Q: A loop lysine stands out among the glutamates and valines of this site on 8-oxo-dGTP diphosphatase from Spirochaetota. The target sequence is: MEERNTTAGIVRQDGKLLIAKRVEGGPVGGLWEFVGGKCRHCETPEEALVREFEEELGISVVVGKLLATHTFENNHVRYHLGAYEVKRVDSKPITLSVHTEIAWVSFSELDAYTFPPSDQAIISQLR

The starting nanobody, numbered sequentially rather than by an antibody scheme, is: EVQLVESGGGLVQPGGSLRLSCAASGFSLSNMLLSWVRQAPGKGLEWIGEIWLSRSTTYNPSLKSLVTISRDNSKNTLYLQMNSLRAEDTATYYCTALHIWYYDLDSVRKYWGQGTTVTVSS

The predicted pose of the binder on its target:
Amino acid sequence: MEERNTTAGIVRQDGKLLIAKRVEGGPVGGLWEFVGGKCRHCETPEEALVREFEEELGISVVVGKLLATHTFENNHVRYHLGAYEVKRVDSKPITLSVHTEIAWVSFSELDAYTFPPSDQAIISQLR
Amino acid sequence: EVQLVESGGGLVQPGGSLRLSCAASGFSLSNMLLSWVRQAPGKGLEWIGEIWLSRSTTYNPSLKSLVTISRDNSKNTLYLQMNSLRAEDTATYYCTALHIWYYDLDSVRKYWGQGTTVTVSS
Repeated sequence: MEERNTTAGIVRQDGKLLIAKRVEGGPVGGLWEFVGGKCRHCETPEEALVREFEEELGISVVVGKLLATHTFENNHVRYHLGAYEVKRVDSKPITLSVHTEIAWVSFSELDAYTFPPSDQAIISQLR
Repeated sequence: EVQLVESGGGLVQPGGSLRLSCAASGFSLSNMLLSWVRQAPGKGLEWIGEIWLSRSTTYNPSLKSLVTISRDNSKNTLYLQMNSLRAEDTATYYCTALHIWYYDLDSVRKYWGQGTTVTVSS
């Protein structure tokens, strides 16, 4: 079975967490998520997160500690998801490419949003 | 020790072009978030733009038509190409670098070069 690394970035600001809603379509379309994505060949999770935040939100970030992990399977691929602490280091406007909206939410507010199972598993570990 | 050294500044006439260099030592540029910043005399810092790990670039919208940022990993050097220079582009130009990963996010630290001065004057 093919194995891949994937990432989620946990951005905290003023006691709130950043989440984003995917554009409609595809297997996770219209769901909320922590921003992140698959690692490329020879790409570390930290490098992937920096790239994904630039590509998807247009912002510069740096990566901190691993906060949670989750292993799941999809389409005959085993994914190792790492959720990392992420800090924004710029003040550019957020620009969306694969998301329709963002939200800054408290931890208790997360229950009002629909996440894929992998993100739900990460949320359970952040308590 | 991370060191950044800018060069290529000097006097240039209005409408002219100039390429600044930022040579890095003590680390690989491929592992850093890299940017250019300038400070005109008596003014605050103005962000020019940045180059990502993917080599894509993002620019200050007011400077976008003036500048191009690039890098040469074999020379461990960051570049700023400036065209159609104006008197208001007179400034000290700095390159900056950030590591992409920190064990402790409270210790995030931006590295700065010494700066190179560009004077645009007829």

How do they meet?

A: All structures and binding effects here come from computation, not measurement. That lysine, target Lys92, forms a salt bridge with binder Glu50. The binder's Trp52 rests against target Glu54, Ile59 and Ser60, while its CDR3 residues Ile100 and Tyr102 hydrogen-bond, backbone to backbone, with target Val63.

Q: Does p.Trp52Asn + p.Leu98Gln make the nanobody a weaker binder?

A: Yes, it is predicted to be far weaker than the starting design, our reference. Polar amides replace the tryptophan and a leucine that contacts target Val89. Lost hydrophobic contact may matter, but the candidate has no reliable pose to confirm this.

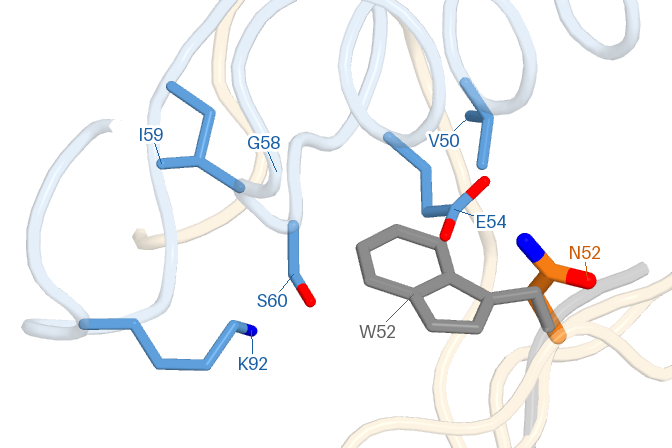
Binder p.Trp52Asn overlaid on the reference pose, with the old side chain gray, the new one orange, and target residues including Glu54, Ile59 and Ser60 blue. Only one of the repeated predictions is pictured each time, with dashes for its possible hydrogen bonds; the description keeps to bonds found in a majority of the models.

Q: How would binding shift with p.Trp52Tyr + p.Tyr102Ile + p.Leu105Arg?

A: It would likely weaken sharply. Binder Leu105 normally lies against target Gly64, Glu85, Val86 and Lys87, where arginine might fit poorly. With the new contacts uncertain, no single substitution can be blamed.

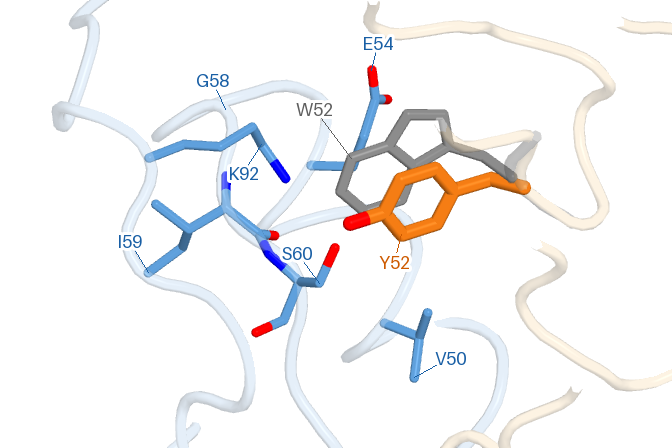
Binder p.Trp52Tyr overlaid near target Glu54, Ile59 and Ser60.

Q: Is p.Trp52Lys + p.Ile100Met beneficial, detrimental or neutral?

A: Strongly detrimental, by prediction. Binder Ile100 sits against the target helix at Glu46, Glu47 and Val50. Two flexible replacements may pack less neatly, though no dependable complex emerges.

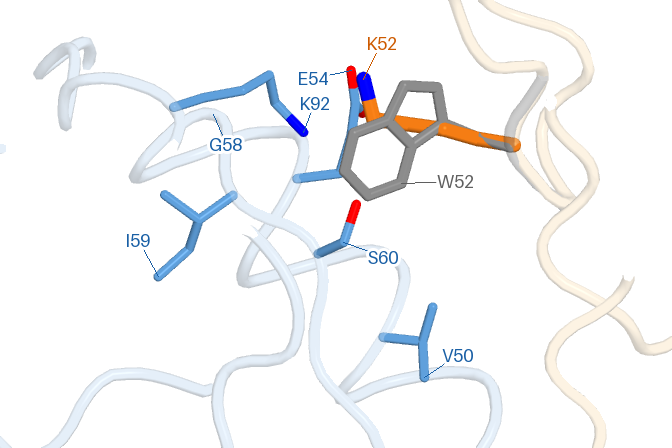
Binder p.Trp52Lys overlaid near target Val50, Glu54 and Ser60.

Q: Can you tell me how binding shifts, if at all, with p.Trp52Ser + p.Leu53Ile?

A: Predicted binding shifts far downward. Serine removes a broad ring from CDR2, while isoleucine reshapes a neighbor that only grazes target Glu47. Where either ends up is unresolved.

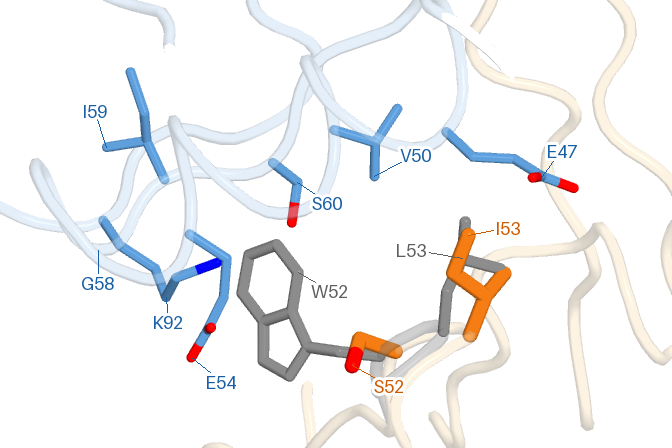
Binder p.Trp52Ser + p.Leu53Ile overlaid near target Glu47, Val50 and Glu54.

Q: Is p.Trp52Ser + p.Ser54Thr + p.Tyr102Phe predicted to be the better binder?

A: No, much worse, so the starting design remains the reference. Besides losing the tryptophan, the binder gains a methyl near target Glu54 and loses a hydroxyl from the ring beside target Val62. Its placement is too uncertain to explain the drop.

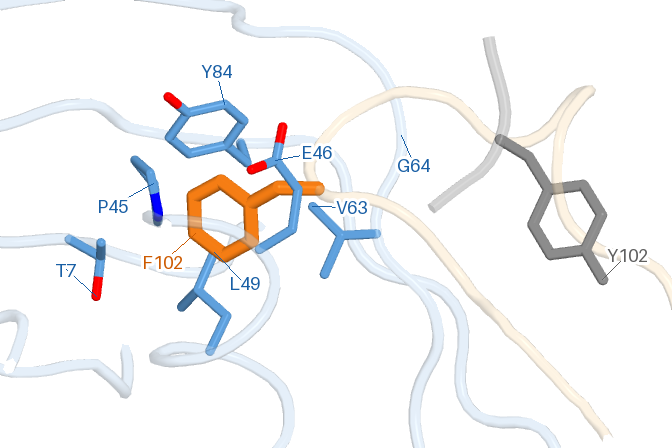
Binder p.Tyr102Phe overlaid near target Glu46, Val63 and Gly64.

Q: Would you expect p.Asn31Lys + p.Trp101Tyr to help the binder engage?

A: Yes, it should help, and this candidate becomes the reference. In CDR1, Asn31 hardly reaches target Glu47, whereas Lys31 forms a salt bridge with it. Binder Tyr101 keeps the contact with target Glu46 and trades Val63 for Gly64. Binder Glu50 also no longer sits close to the like-charged target Asp90. Better charge pairing plausibly contributes, though neither substitution is isolated.

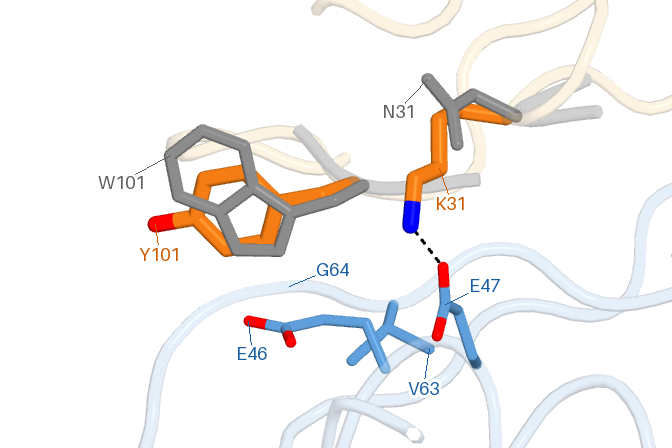
Binder p.Asn31Lys + p.Trp101Tyr with target Glu46, Glu47, Val63 and Gly64.

Q: Does p.Glu50Ile + p.Ser54Thr weaken binding?

A: Yes, predicted binding falls steeply. Binder Glu50 hydrogen-bonds to target Ser60 and pairs with Lys92, and isoleucine merely brushes both. Binder Thr54 gains contact with target Arg51, apparently too little to replace those polar bonds.

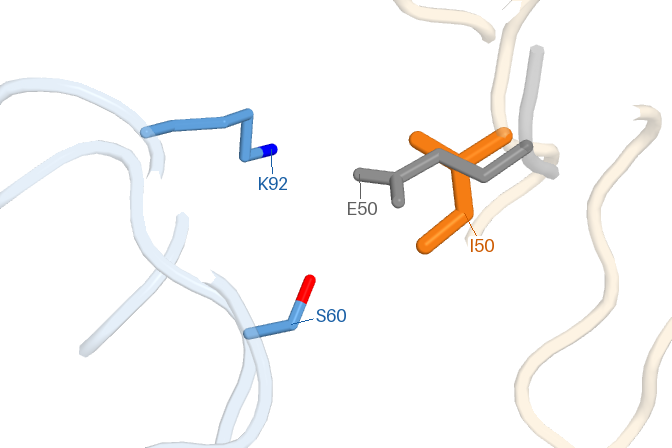
Binder p.Glu50Ile with target Ser60 and Lys92.

Q: What happens to binding if the nanobody takes on p.Leu33Lys + p.Ile100Tyr?

A: It would probably weaken greatly. Binder Leu33 skims target Val50, Val61, Val62 and Val89, an unwelcoming setting for a charge, and tyrosine might crowd the helix where Ile100 fits. Both ideas are inferences, since no pose is convincing.

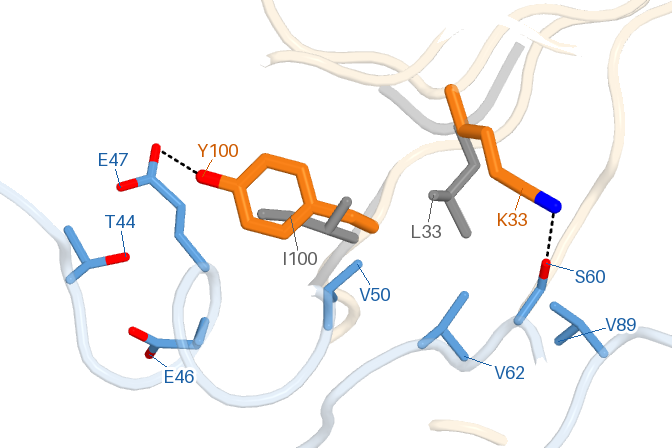
Binder p.Leu33Lys + p.Ile100Tyr with target Glu46, Glu47, Val50 and Val62.

Q: Which label suits p.Ile100Val + p.Tyr102Lys: beneficial, detrimental or neutral?

A: Detrimental, with a large predicted loss. Both binder positions make backbone bonds to target Val63. A shorter side chain and a lost ring may undermine the packing around those bonds, but the new arrangement is unclear.

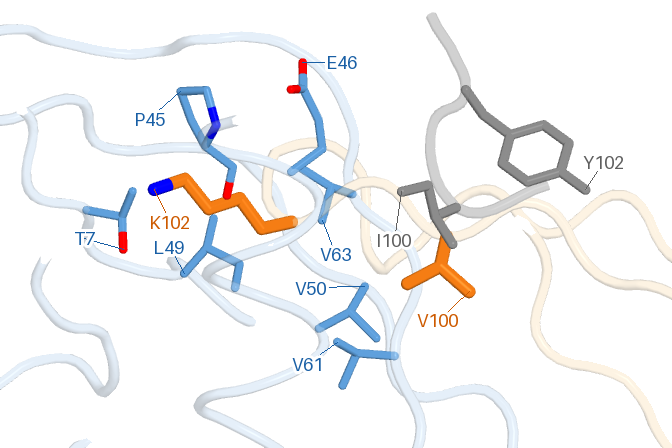
Binder p.Ile100Val + p.Tyr102Lys overlaid near target Glu46, Val50 and Val63.

Q: How does binding move, if at all, with p.Leu33Ile + p.Trp52Ser + p.His99Pro?

A: It moves upward in the prediction, making this the reference. Binder Ile33 lightly touches target Ser60 and Val61, Ser52 keeps only a faint contact with target Glu54, and Pro99, like histidine, grazes target Val62. Binder Leu98 now settles against Val62, although Tyr101 leaves target Gly64 and Glu50 again nears target Asp90.

These contacts don't readily explain the gain, though proline may stiffen CDR3 usefully. The tryptophan is evidently dispensable here, so its importance seems to depend on the surrounding residues.

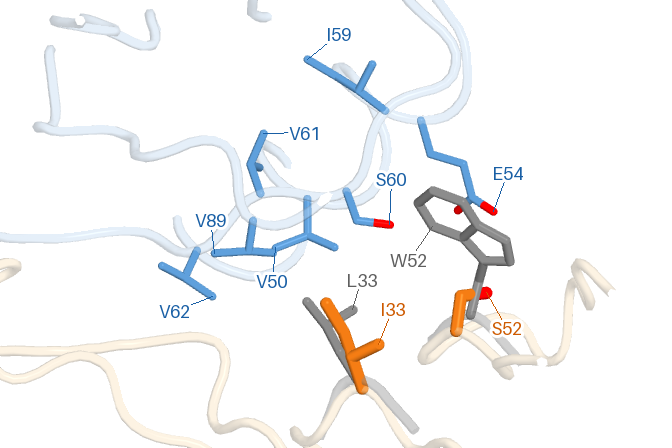
Binder p.Leu33Ile + p.Trp52Ser with target Glu54, Ser60, Val61 and Val62.

Q: Is p.Lys31His + p.Glu50Trp predicted to bind better?

A: No, far worse. Binder His31 touches and hydrogen-bonds to target Glu47 but lacks the salt bridge. Binder Trp50 finds no lasting contact, giving up target Ser60 and Lys92, and the pose shifts. Losing both charge pairs is a plausible cause.

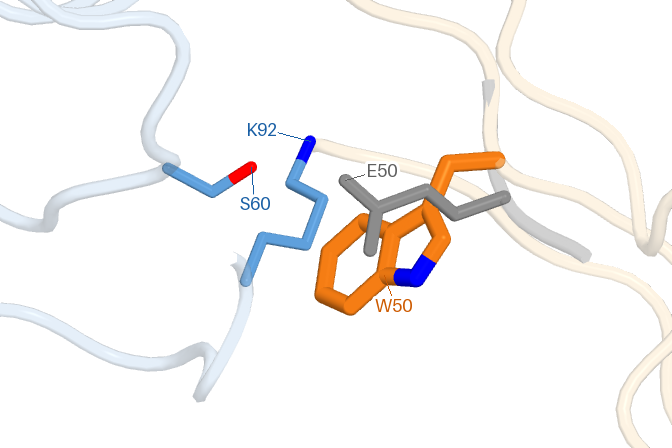
Binder p.Glu50Trp with target Ser60 and Lys92.

Q: Should p.Leu53Ile + p.Thr58Ser help engagement?

A: Yes, it is expected to help, and both substitutions join the reference. Where binder Leu53 only brushes target Glu47, Ile53 nestles against Glu47 and Val50. Binder Ser58 turns threonine's glancing contact with target Lys92 into a hydrogen bond. Either the snugger fit or the added bond could account for the gain.

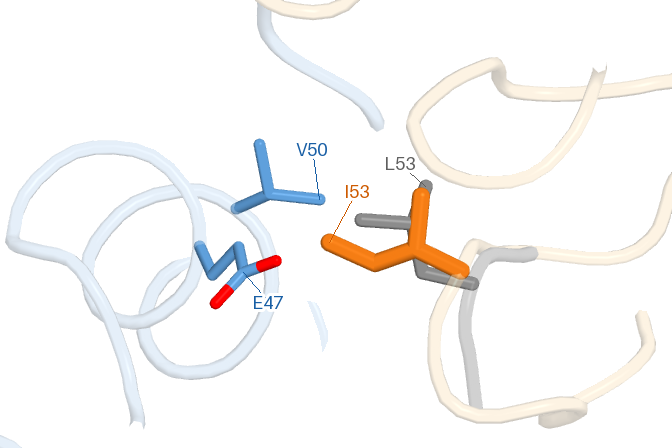
Binder p.Leu53Ile with target Glu47 and Val50.

Q: Does p.Ser56Arg + p.Tyr102Phe + p.Ser107Asp make a weaker binder?

A: Yes, much weaker as modelled. Binder Arg56 contacts target Glu54 more fully than serine, and position 107 still has no stable partner. Binder Phe102 keeps its backbone bond and spreads onto target Val63, Gly64, Glu85 and Lys87, while binder Leu105 loses Gly64, Glu85 and Val86. The ring may gain its contacts at the leucine's expense.

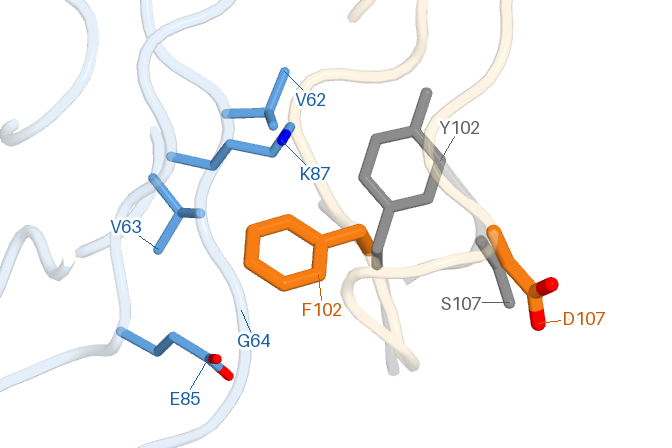
Binder p.Tyr102Phe + p.Ser107Asp with target Val62, Gly64, Glu85 and Lys87.

Q: How would binding respond to p.Ile33Val + p.Ser56Thr?

A: It would likely drop a long way. In the reference, binder Ile33 only skims target Ser60 and Val61, and binder Ser56 skims target Glu54. Such light contacts don't explain the loss, and the candidate cannot be placed reliably.

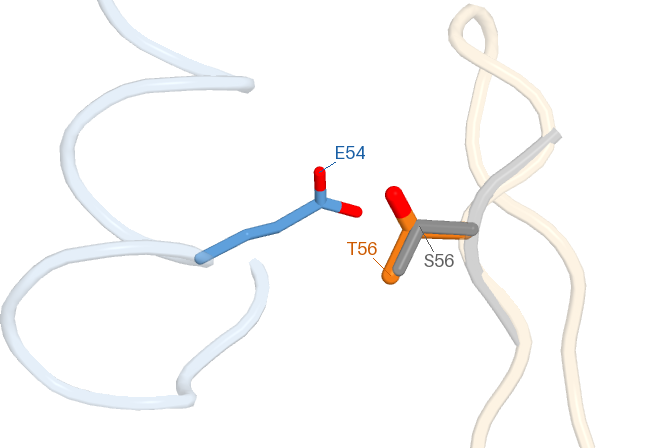
Binder p.Ser56Thr overlaid near target Glu54.

Q: Would you call p.Pro99Ala + p.Tyr103Glu beneficial, detrimental or neutral?

A: Neutral, by prediction, so the reference stays. Binder Ala99 grazes target Val62 as proline does, and Glu103 just reaches target Lys65, where tyrosine has no steady partner. This suggests that proline's rigidity is not essential.

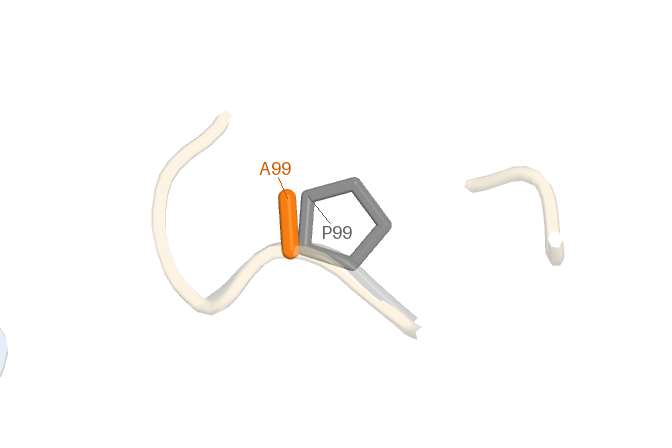
Binder p.Pro99Ala, with no target residue near enough to draw.

Q: Which design is best overall?

A: The one carrying p.Asn31Lys + p.Leu33Ile + p.Trp52Ser + p.Leu53Ile + p.Thr58Ser + p.His99Pro + p.Trp101Tyr. It is predicted to bind far better than the start, with a confidently modelled interface. Its sequence is: EVQLVESGGGLVQPGGSLRLSCAASGFSLSKMILSWVRQAPGKGLEWIGEISISRSTSYNPSLKSLVTISRDNSKNTLYLQMNSLRAEDTATYYCTALPIYYYDLDSVRKYWGQGTTVTVSS

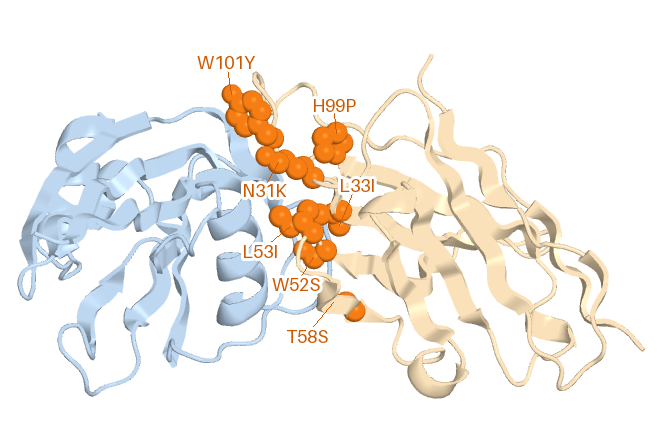
The final complex, with the target pale blue, the binder pale orange, and side chains that differ from the start as orange spheres.

Q: What does this target want from a binder?

A: The predictions favor matched polar partners: binder Lys31 for target Glu47, binder Glu50 for target Ser60 and Lys92, and small hydroxyls at binder 52 and 58, which in the final design hydrogen-bond to target Glu54 and Lys92 respectively.

They also favor hydrophobic and aromatic packing. The binder's Ile53, Ile100 and Tyr101 cover the target helix, while its Leu98, Tyr102, Leu105 and Val108 cover the target surface around Val62, Val86 and Val89. Binder 100 and 102 add backbone bonds to target Val63.

They disfavor hydrophobic replacements for binder Glu50. Candidates that alter binder Ile100, Tyr102 or Leu105, or put lysine or valine at 33, also fare badly, although each of these warnings rests on substitutions made in combination.